# Shaping a minibinder against ArsR

The starting design is a 70-residue helical minibinder that rests its first two helices against the bacterial regulatory protein ArsR. Every structure and every judgment about binding here comes from computational prediction, not experiment.

Target sequence: MKKVLVYQLISEIFKTLAHPLRIQILMMLSEKERCVCELLNEIGVEQSNLSQHLRILKKQGIIDSRKDGQKMFYRINLPSVLNLVSDAKKTLNDQAKGHEELYKTIKNI

Starting binder: GNSKKYSEKEAKKIKEELIEVKEEKDDDTIFMILGLLPYFGALELLRKFIDFLKEDPELEDVVKEAEKML

Backbone model:
Amino acid sequence: MKKVLVYQLISEIFKTLAHPLRIQILMMLSEKERCVCELLNEIGVEQSNLSQHLRILKKQGIIDSRKDGQKMFYRINLPSVLNLVSDAKKTLNDQAKGHEELYKTIKNI
Amino acid sequence: GNSKKYSEKEAKKIKEELIEVKEEKDDDTIFMILGLLPYFGALELLRKFIDFLKEDPELEDVVKEAEKML
Repeated sequence: MKKVLVYQLISEIFKTLAHPLRIQILMMLSEKERCVCELLNEIGVEQSNLSQHLRILKKQGIIDSRKDGQKMFYRINLPSVLNLVSDAKKTLNDQAKGHEELYKTIKNI
Repeated sequence: GNSKKYSEKEAKKIKEELIEVKEEKDDDTIFMILGLLPYFGALELLRKFIDFLKEDPELEDVVKEAEKML
């Protein structure tokens, strides 16, 4: 397999994650399976906006849906995606520590 | 009851999304989009969208399921 194709596939995963509402959806679903009505109420966006983000995540296979009666529920289908979000949080923390250490150095001069 | 949460602008966006999802043959997403309407009391809008979708015989199954929401 050519390495360029793998890089493109990895890029598509990150493109799928590159929206704050999609990160919020993933964090909510990391806690438990949720119905779409619950997601809409908590996120507070227009229905068409939420449904489009859910479609993006589902097309990549990151989340999956399940019908139960007349409600649609969503869940994480690829749990490894949550590790990517967690590592992004660690990167933000490292950036913050770097700024704090720089400020300490400046103040001591 | 009668919902004021769905403006004409939002109803138009939902209809445009239904057209797009219909072309993708994603019946689960059609079901999800329609299912939010009765949850917020928008049964009149639900009837309008069901009537719109009935024109496509390929959607017979999802339309039958959505009619149960009324």

The binder's first helix is rich in glutamate, with Glu17, Glu20 and Glu24 forming salt bridges to the target's Arg55. On its second helix, Met32 and Leu36 cover a largely nonpolar patch around the target's Val36. All edits are to the binder, and each mutant is compared with the incumbent, the best design so far.

## 1. Positions 21, 28 and 32

Problem: What happens with tyrosine in place of Val21, threonine in place of Asp28 and tryptophan in place of Met32?

Solution: Predicted affinity decreases sharply, and the mutant has no reliable pose. In the incumbent, Val21 leans on target Arg55, Asp28 pairs with target Lys58, and Met32 nestles among the target's Val36, Ser51, Met72 and Tyr74. Bulky rings may crowd these sites, and threonine cannot form a salt bridge.

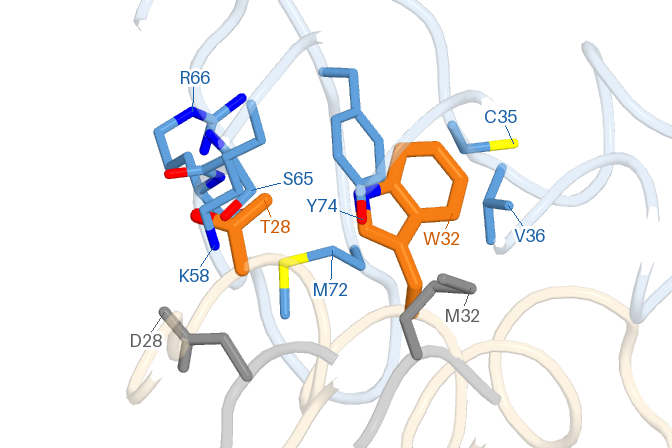
Tryptophan 32 and threonine 28, laid onto the earlier pose near target Val36, Lys58, Met72 and Tyr74, with old side chains gray, new ones orange and target residues blue. Dashes in these pictures mark polar contacts in a single prediction; some don't hold up in repeat predictions, and the text doesn't count them.

## 2. Position 10

Problem: How does the first helix fare with aspartate in place of Glu10?

Solution: The edit is predicted to weaken binding, and the pose becomes uncertain. Glu10 hydrogen-bonds to the backbone of target Gln47, despite lying beside the like-charged target Glu46. Aspartate keeps that charge but, being a carbon shorter, may not reach the backbone.

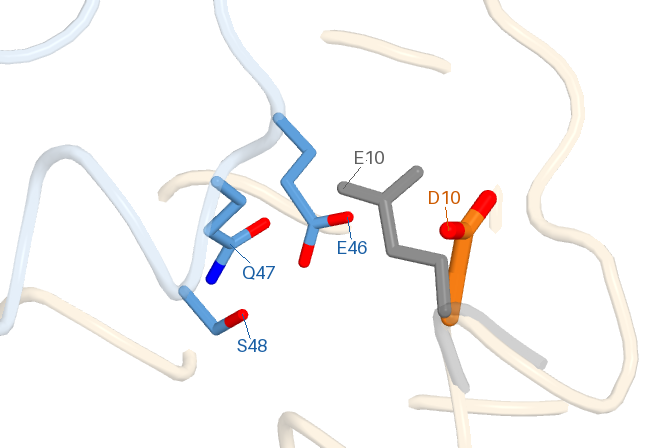
Aspartate in place of Glu10, near target Glu46, Gln47 and Ser48.

## 3. Positions 33 and 37

Problem: What comes of leucine in place of Ile33 and valine in place of Leu37, both in the second helix?

Solution: Predicted affinity decreases, with no dependable placement on the target. Ile33 makes a backbone hydrogen bond to target Gln47, which Leu37 only grazes. These contacts do not explain the loss.

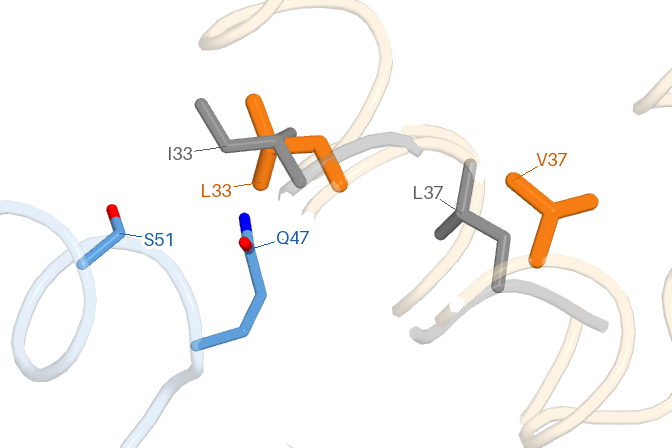
Leucine 33 and valine 37, near target Gln47 and Ser51.

## 4. Positions 6, 20 and 31

Problem: Consider leucine in place of Tyr6, lysine in place of Glu20 and tryptophan in place of Phe31. What follows?

Solution: This mutant is predicted to weaken binding greatly, and its pose is unresolved. Leucine lacks the hydroxyl for Tyr6's hydrogen bond to target Gln47. Lysine puts a positive charge where Glu20 pairs with target Arg55. Tryptophan may overfill Phe31's seat against the target's Lys67, Gln70 and Met72. Any of these could be responsible.

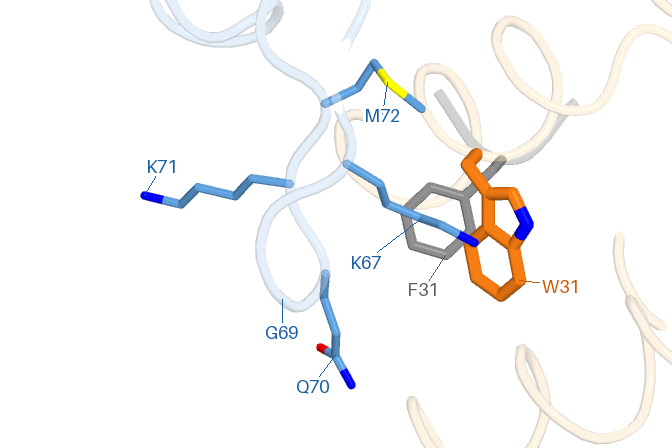
Tryptophan in place of Phe31, laid onto the earlier pose near target Lys67, Gln70 and Met72.

## 5. Position 69

Problem: What does leucine in place of Met69 do in the fourth helix?

Solution: It is predicted to strengthen binding, and this mutant becomes the incumbent. Methionine only brushes target Gln70, whereas leucine settles against it, perhaps because a branched, less flexible side chain fits more steadily. Elsewhere, binder Glu17 gains contact with target Ser51 and a hydrogen bond to the backbone of target Gln52.

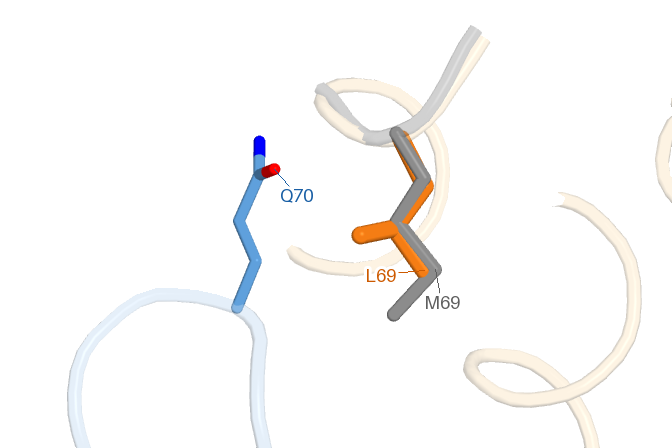
Leucine in place of Met69, beside target Gln70.

## 6. Positions 26, 29 and 31

Problem: What results from proline in place of both Asp26 and Thr29, with tyrosine in place of Phe31?

Solution: Predicted affinity decreases steeply, and no trustworthy pose emerges. In the incumbent, loop residue Asp26 pairs with target Lys58, and Thr29 touches target Arg55. Proline removes the former's charge and may distort the second helix at the latter. Tyrosine also adds a hydroxyl to the ring facing target Met72.

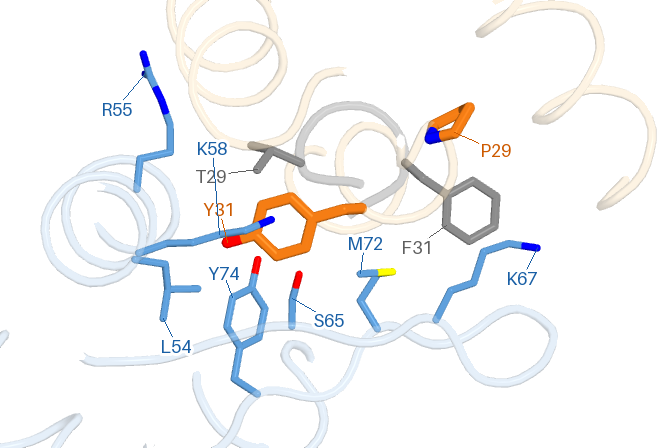
Tyrosine 31 and proline 29, laid onto the earlier pose near target Arg55, Lys67 and Met72.

## 7. Position 10

Problem: With Leu69 present, what is the effect of aspartate in place of Glu10?

Solution: It is predicted to weaken binding severely, again leaving the pose in doubt. In this incumbent, Glu10 hydrogen-bonds to target Ser48 as well as to the backbones of target Gln47 and Ser48. A shorter side chain probably cannot sustain that network.

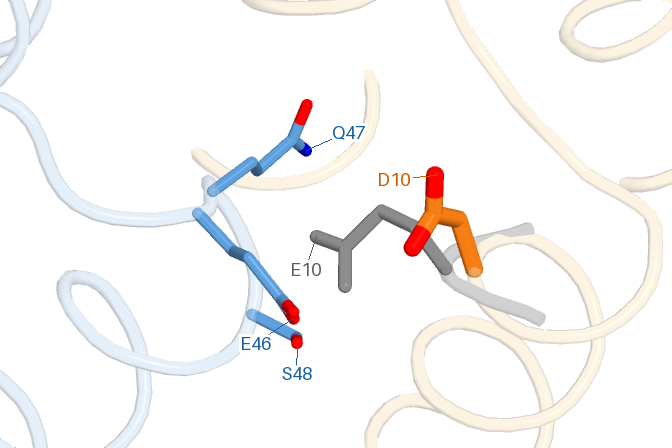
Aspartate 10, beside target Glu46, Gln47 and Ser48.

## 8. Positions 13 and 68

Problem: How does the binder respond to leucine in place of Lys13 and glutamine in place of Lys68?

Solution: Predicted affinity decreases greatly, and the mutant cannot be placed reliably. Lys13 now just skims target Ser48, while Lys68 makes a backbone hydrogen bond to target Gln70. These contacts hardly explain so large a loss, though stripping positive charge from an acidic binder might matter.

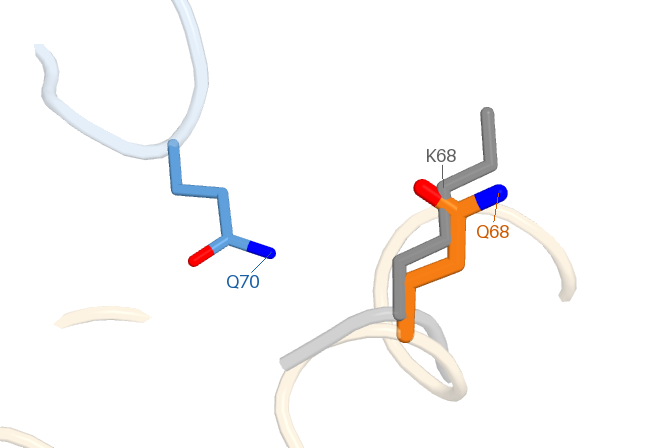
Glutamine in place of Lys68, beside target Gln70.

## 9. Position 17

Problem: What happens in the first helix with aspartate in place of Glu17?

Solution: The edit is predicted to weaken binding. Aspartate keeps the hydrogen bond to target Ser51 but loses the salt bridge to target Arg55 and the bond to the backbone of target Gln52. Binder Glu20 gains contact with Arg55, while binder Thr29 leaves it and binder Lys68 loses its bond to target Gln70. Charge without reach appears insufficient.

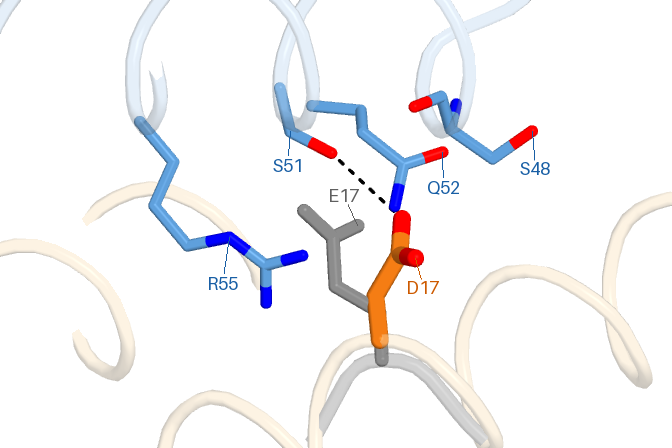
Aspartate in place of Glu17, near target Ser51, Gln52 and Arg55.

## 10. Positions 10, 14 and 39

Problem: What about aspartate in place of Glu10, valine in place of Ile14 and asparagine in place of Tyr39?

Solution: A large decrease in predicted affinity follows, with no credible pose. Every edit shrinks an interface side chain: Ile14 rests on target Gln47, and Tyr39 touches target Cys37 and hydrogen-bonds to target Asn41. Aspartate 10 is already unfavorable alone, so the others' share is unknown.

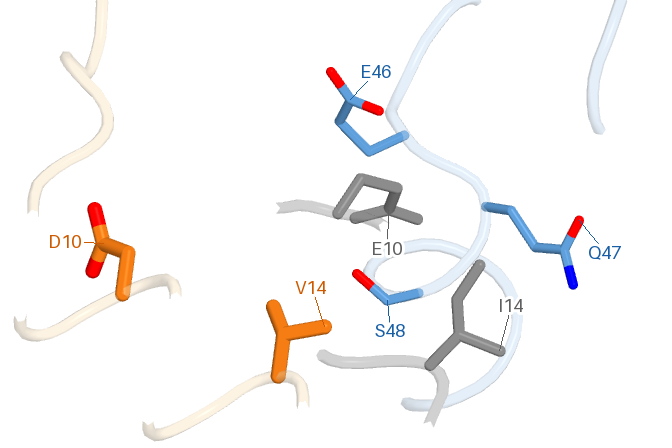
Aspartate 10 and valine 14, laid onto the earlier pose near target Glu46, Gln47 and Ser48.

## 11. Positions 12 and 40

Problem: What comes of glutamate in place of Lys12 and asparagine in place of Phe40?

Solution: Predicted affinity increases greatly, making this mutant the incumbent. Position 12, in the first helix, has no lasting target contact before or after. On the second helix, Phe40 lies against target Leu40, whereas asparagine only grazes the target's Leu40 and Gln47. A small polar residue may suit this edge, but the contacts do not explain the gain, and neither edit is tested alone.

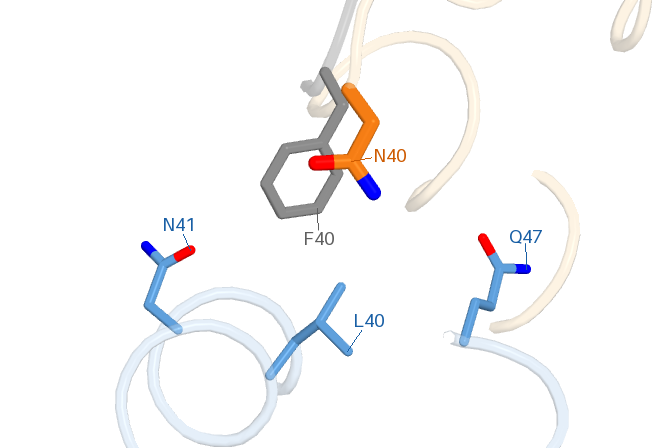
Asparagine in place of Phe40, near target Leu40, Asn41 and Gln47.

## 12. Positions 10, 20 and 33

Problem: Take asparagine in place of Glu10, valine in place of Glu20 and leucine in place of Ile33. What results?

Solution: The combination is predicted to weaken binding substantially, and its pose is unreliable. Asparagine removes the like charge beside target Glu46 but is as short as aspartate. Valine cannot pair with target Arg55, and leucine alters the residue whose backbone bonds to target Gln47. Their effects cannot be separated.

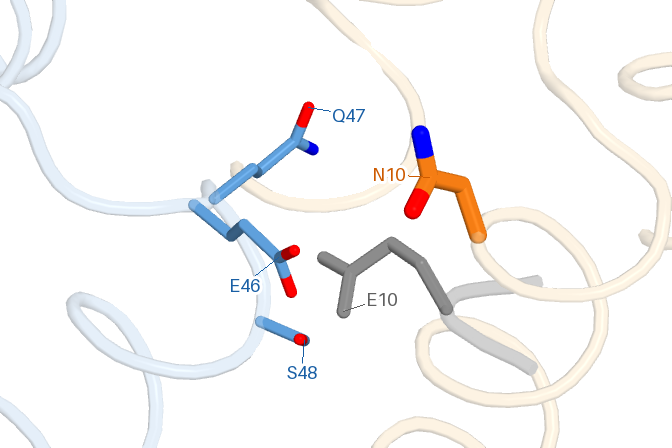
Asparagine in place of Glu10, near target Glu46, Gln47 and Ser48.

## 13. Positions 25 and 43

Problem: What follows from glycine in place of Lys25, in a loop, and methionine in place of Leu43, in the third helix?

Solution: Predicted affinity is essentially unchanged, so the incumbent stays. Neither position holds the target before or after, although binder Asp28 loses a hydrogen bond to target Ser65.

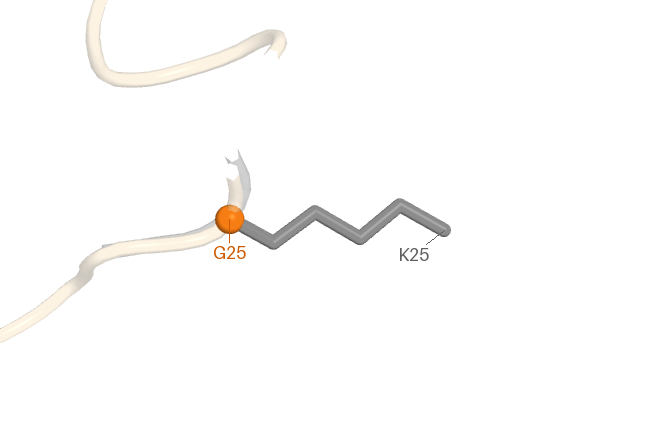
Glycine in place of Lys25, with no target residue close enough to draw.

## 14. Position 14

Problem: How does the first helix take glutamate in place of Ile14?

Solution: Predicted affinity decreases drastically, with no convincing pose. Ile14 presses a nonpolar side chain against target Gln47. Glutamate probably spoils that fit and brings a charge that is costly to bury.

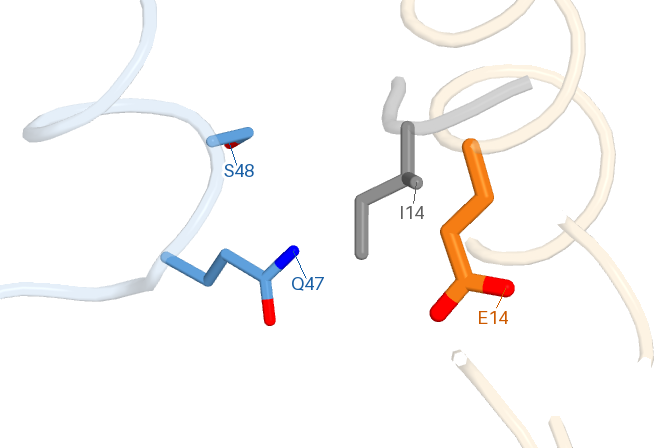
Glutamate in place of Ile14, laid onto the earlier pose near target Gln47 and Ser48.

## 15. Positions 10 and 31

Problem: What happens with aspartate in place of Glu10 and leucine in place of Phe31?

Solution: These edits are predicted to weaken binding by a wide margin. Aspartate loses the hydrogen bonds to target Gln47 and Ser48 yet stays near the negative target Glu46, supporting the idea that reach matters. Leucine still touches target Lys67 but no longer target Gln70 or Met72. Binder Lys13 gains a salt bridge to Glu46, while binder Glu65 stops leaning on Lys67.

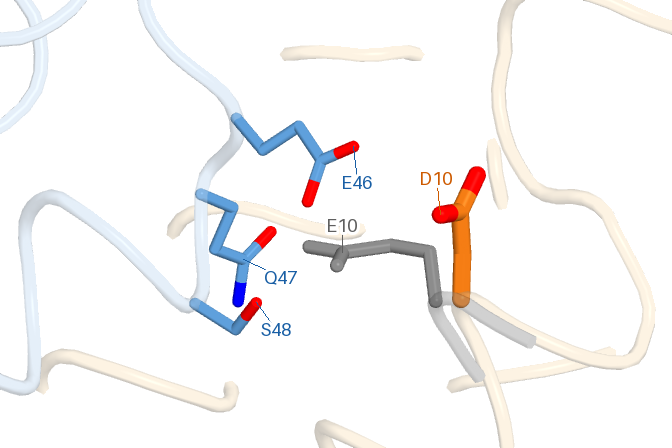
Aspartate in place of Glu10, beside target Glu46, Gln47 and Ser48.

## 16. Positions 42, 43 and 61

Problem: What is the effect of glutamine in place of Ala42, methionine in place of Leu43 and glutamate in place of Asp61?

Solution: Predicted affinity increases, and all three edits enter the incumbent. They lie in a loop, the third helix and the fourth helix, respectively, and none engages the target steadily before or after. Contacts do not explain the gain, which may come through the binder's own fold.

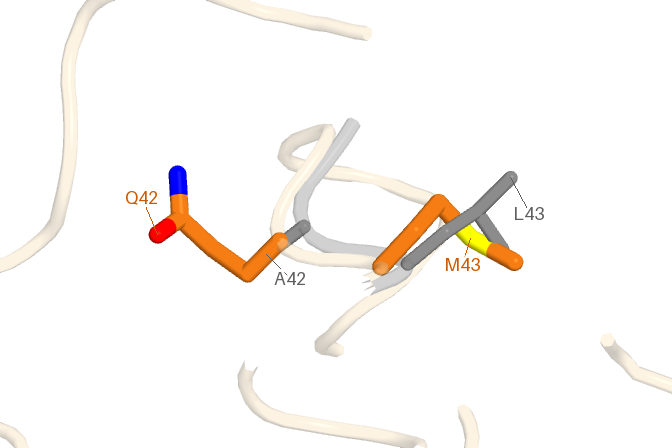
Glutamine 42 and methionine 43, with no target residue close enough to draw.

## 17. Positions 17, 37 and 58

Problem: What comes of glutamine in place of Glu17, isoleucine in place of Leu37 and aspartate in place of Glu58?

Solution: The mutant is predicted to weaken binding considerably. Glutamine keeps the hydrogen bond to target Ser51 but turns toward target Ser48, abandoning the target's Gln52 and Arg55. Position 37 still only brushes target Gln47, loop position 58 stays clear, and binder Glu24 gains contact with target Lys59. The lost Arg55 salt bridge is a plausible cause, though not an isolated one.

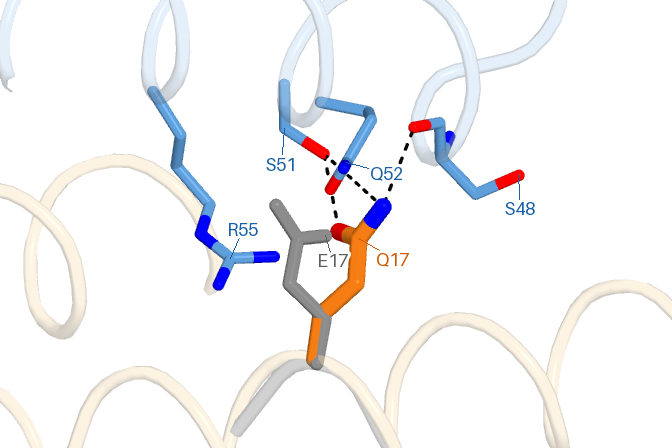
Glutamine in place of Glu17, near target Ser48, Ser51, Gln52 and Arg55.

## What ArsR asks of a binder

The best design is mutant 16, which carries Glu12, Asn40, Gln42, Met43, Glu61 and Leu69. Its modelled interface is confident, and its predicted affinity is far above the starting design's.

Final binder: GNSKKYSEKEAEKIKEELIEVKEEKDDDTIFMILGLLPYNGQMELLRKFIDFLKEDPELEEVVKEAEKLL

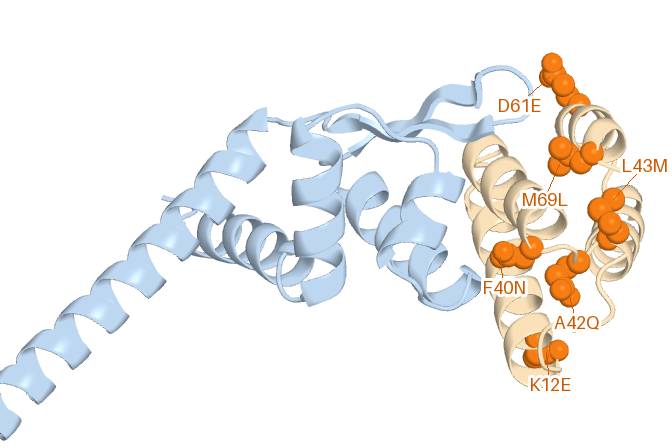
The final complex, with the target pale blue, the binder pale orange and side chains that differ from the start as orange spheres.

The predictions favor long acidic side chains on the binder's first helix. Glu10 reaches the target's Gln47 and Ser48, while Glu17 links the target's Ser51, Gln52 and Arg55. Binder Glu20, Glu24, Asp26 and Glu65 add salt bridges across the target's Arg55, Lys58, Lys59 and Lys67.

They also favor nonpolar or aromatic side chains between these polar anchors: binder Tyr6 and Ile14 at target Gln47, Met32 and Leu36 around target Val36, and Phe31 and Leu69 at target Gln70. Binder position 40 need not be aromatic.

The clearest things to avoid, according to single edits, are shortening Glu10 or Glu17 and putting a negative charge at position 14. Combined edits also caution, less directly, against resizing Phe31 or Met32, introducing proline around the start of the second helix, and removing the acids that face the target's Arg55.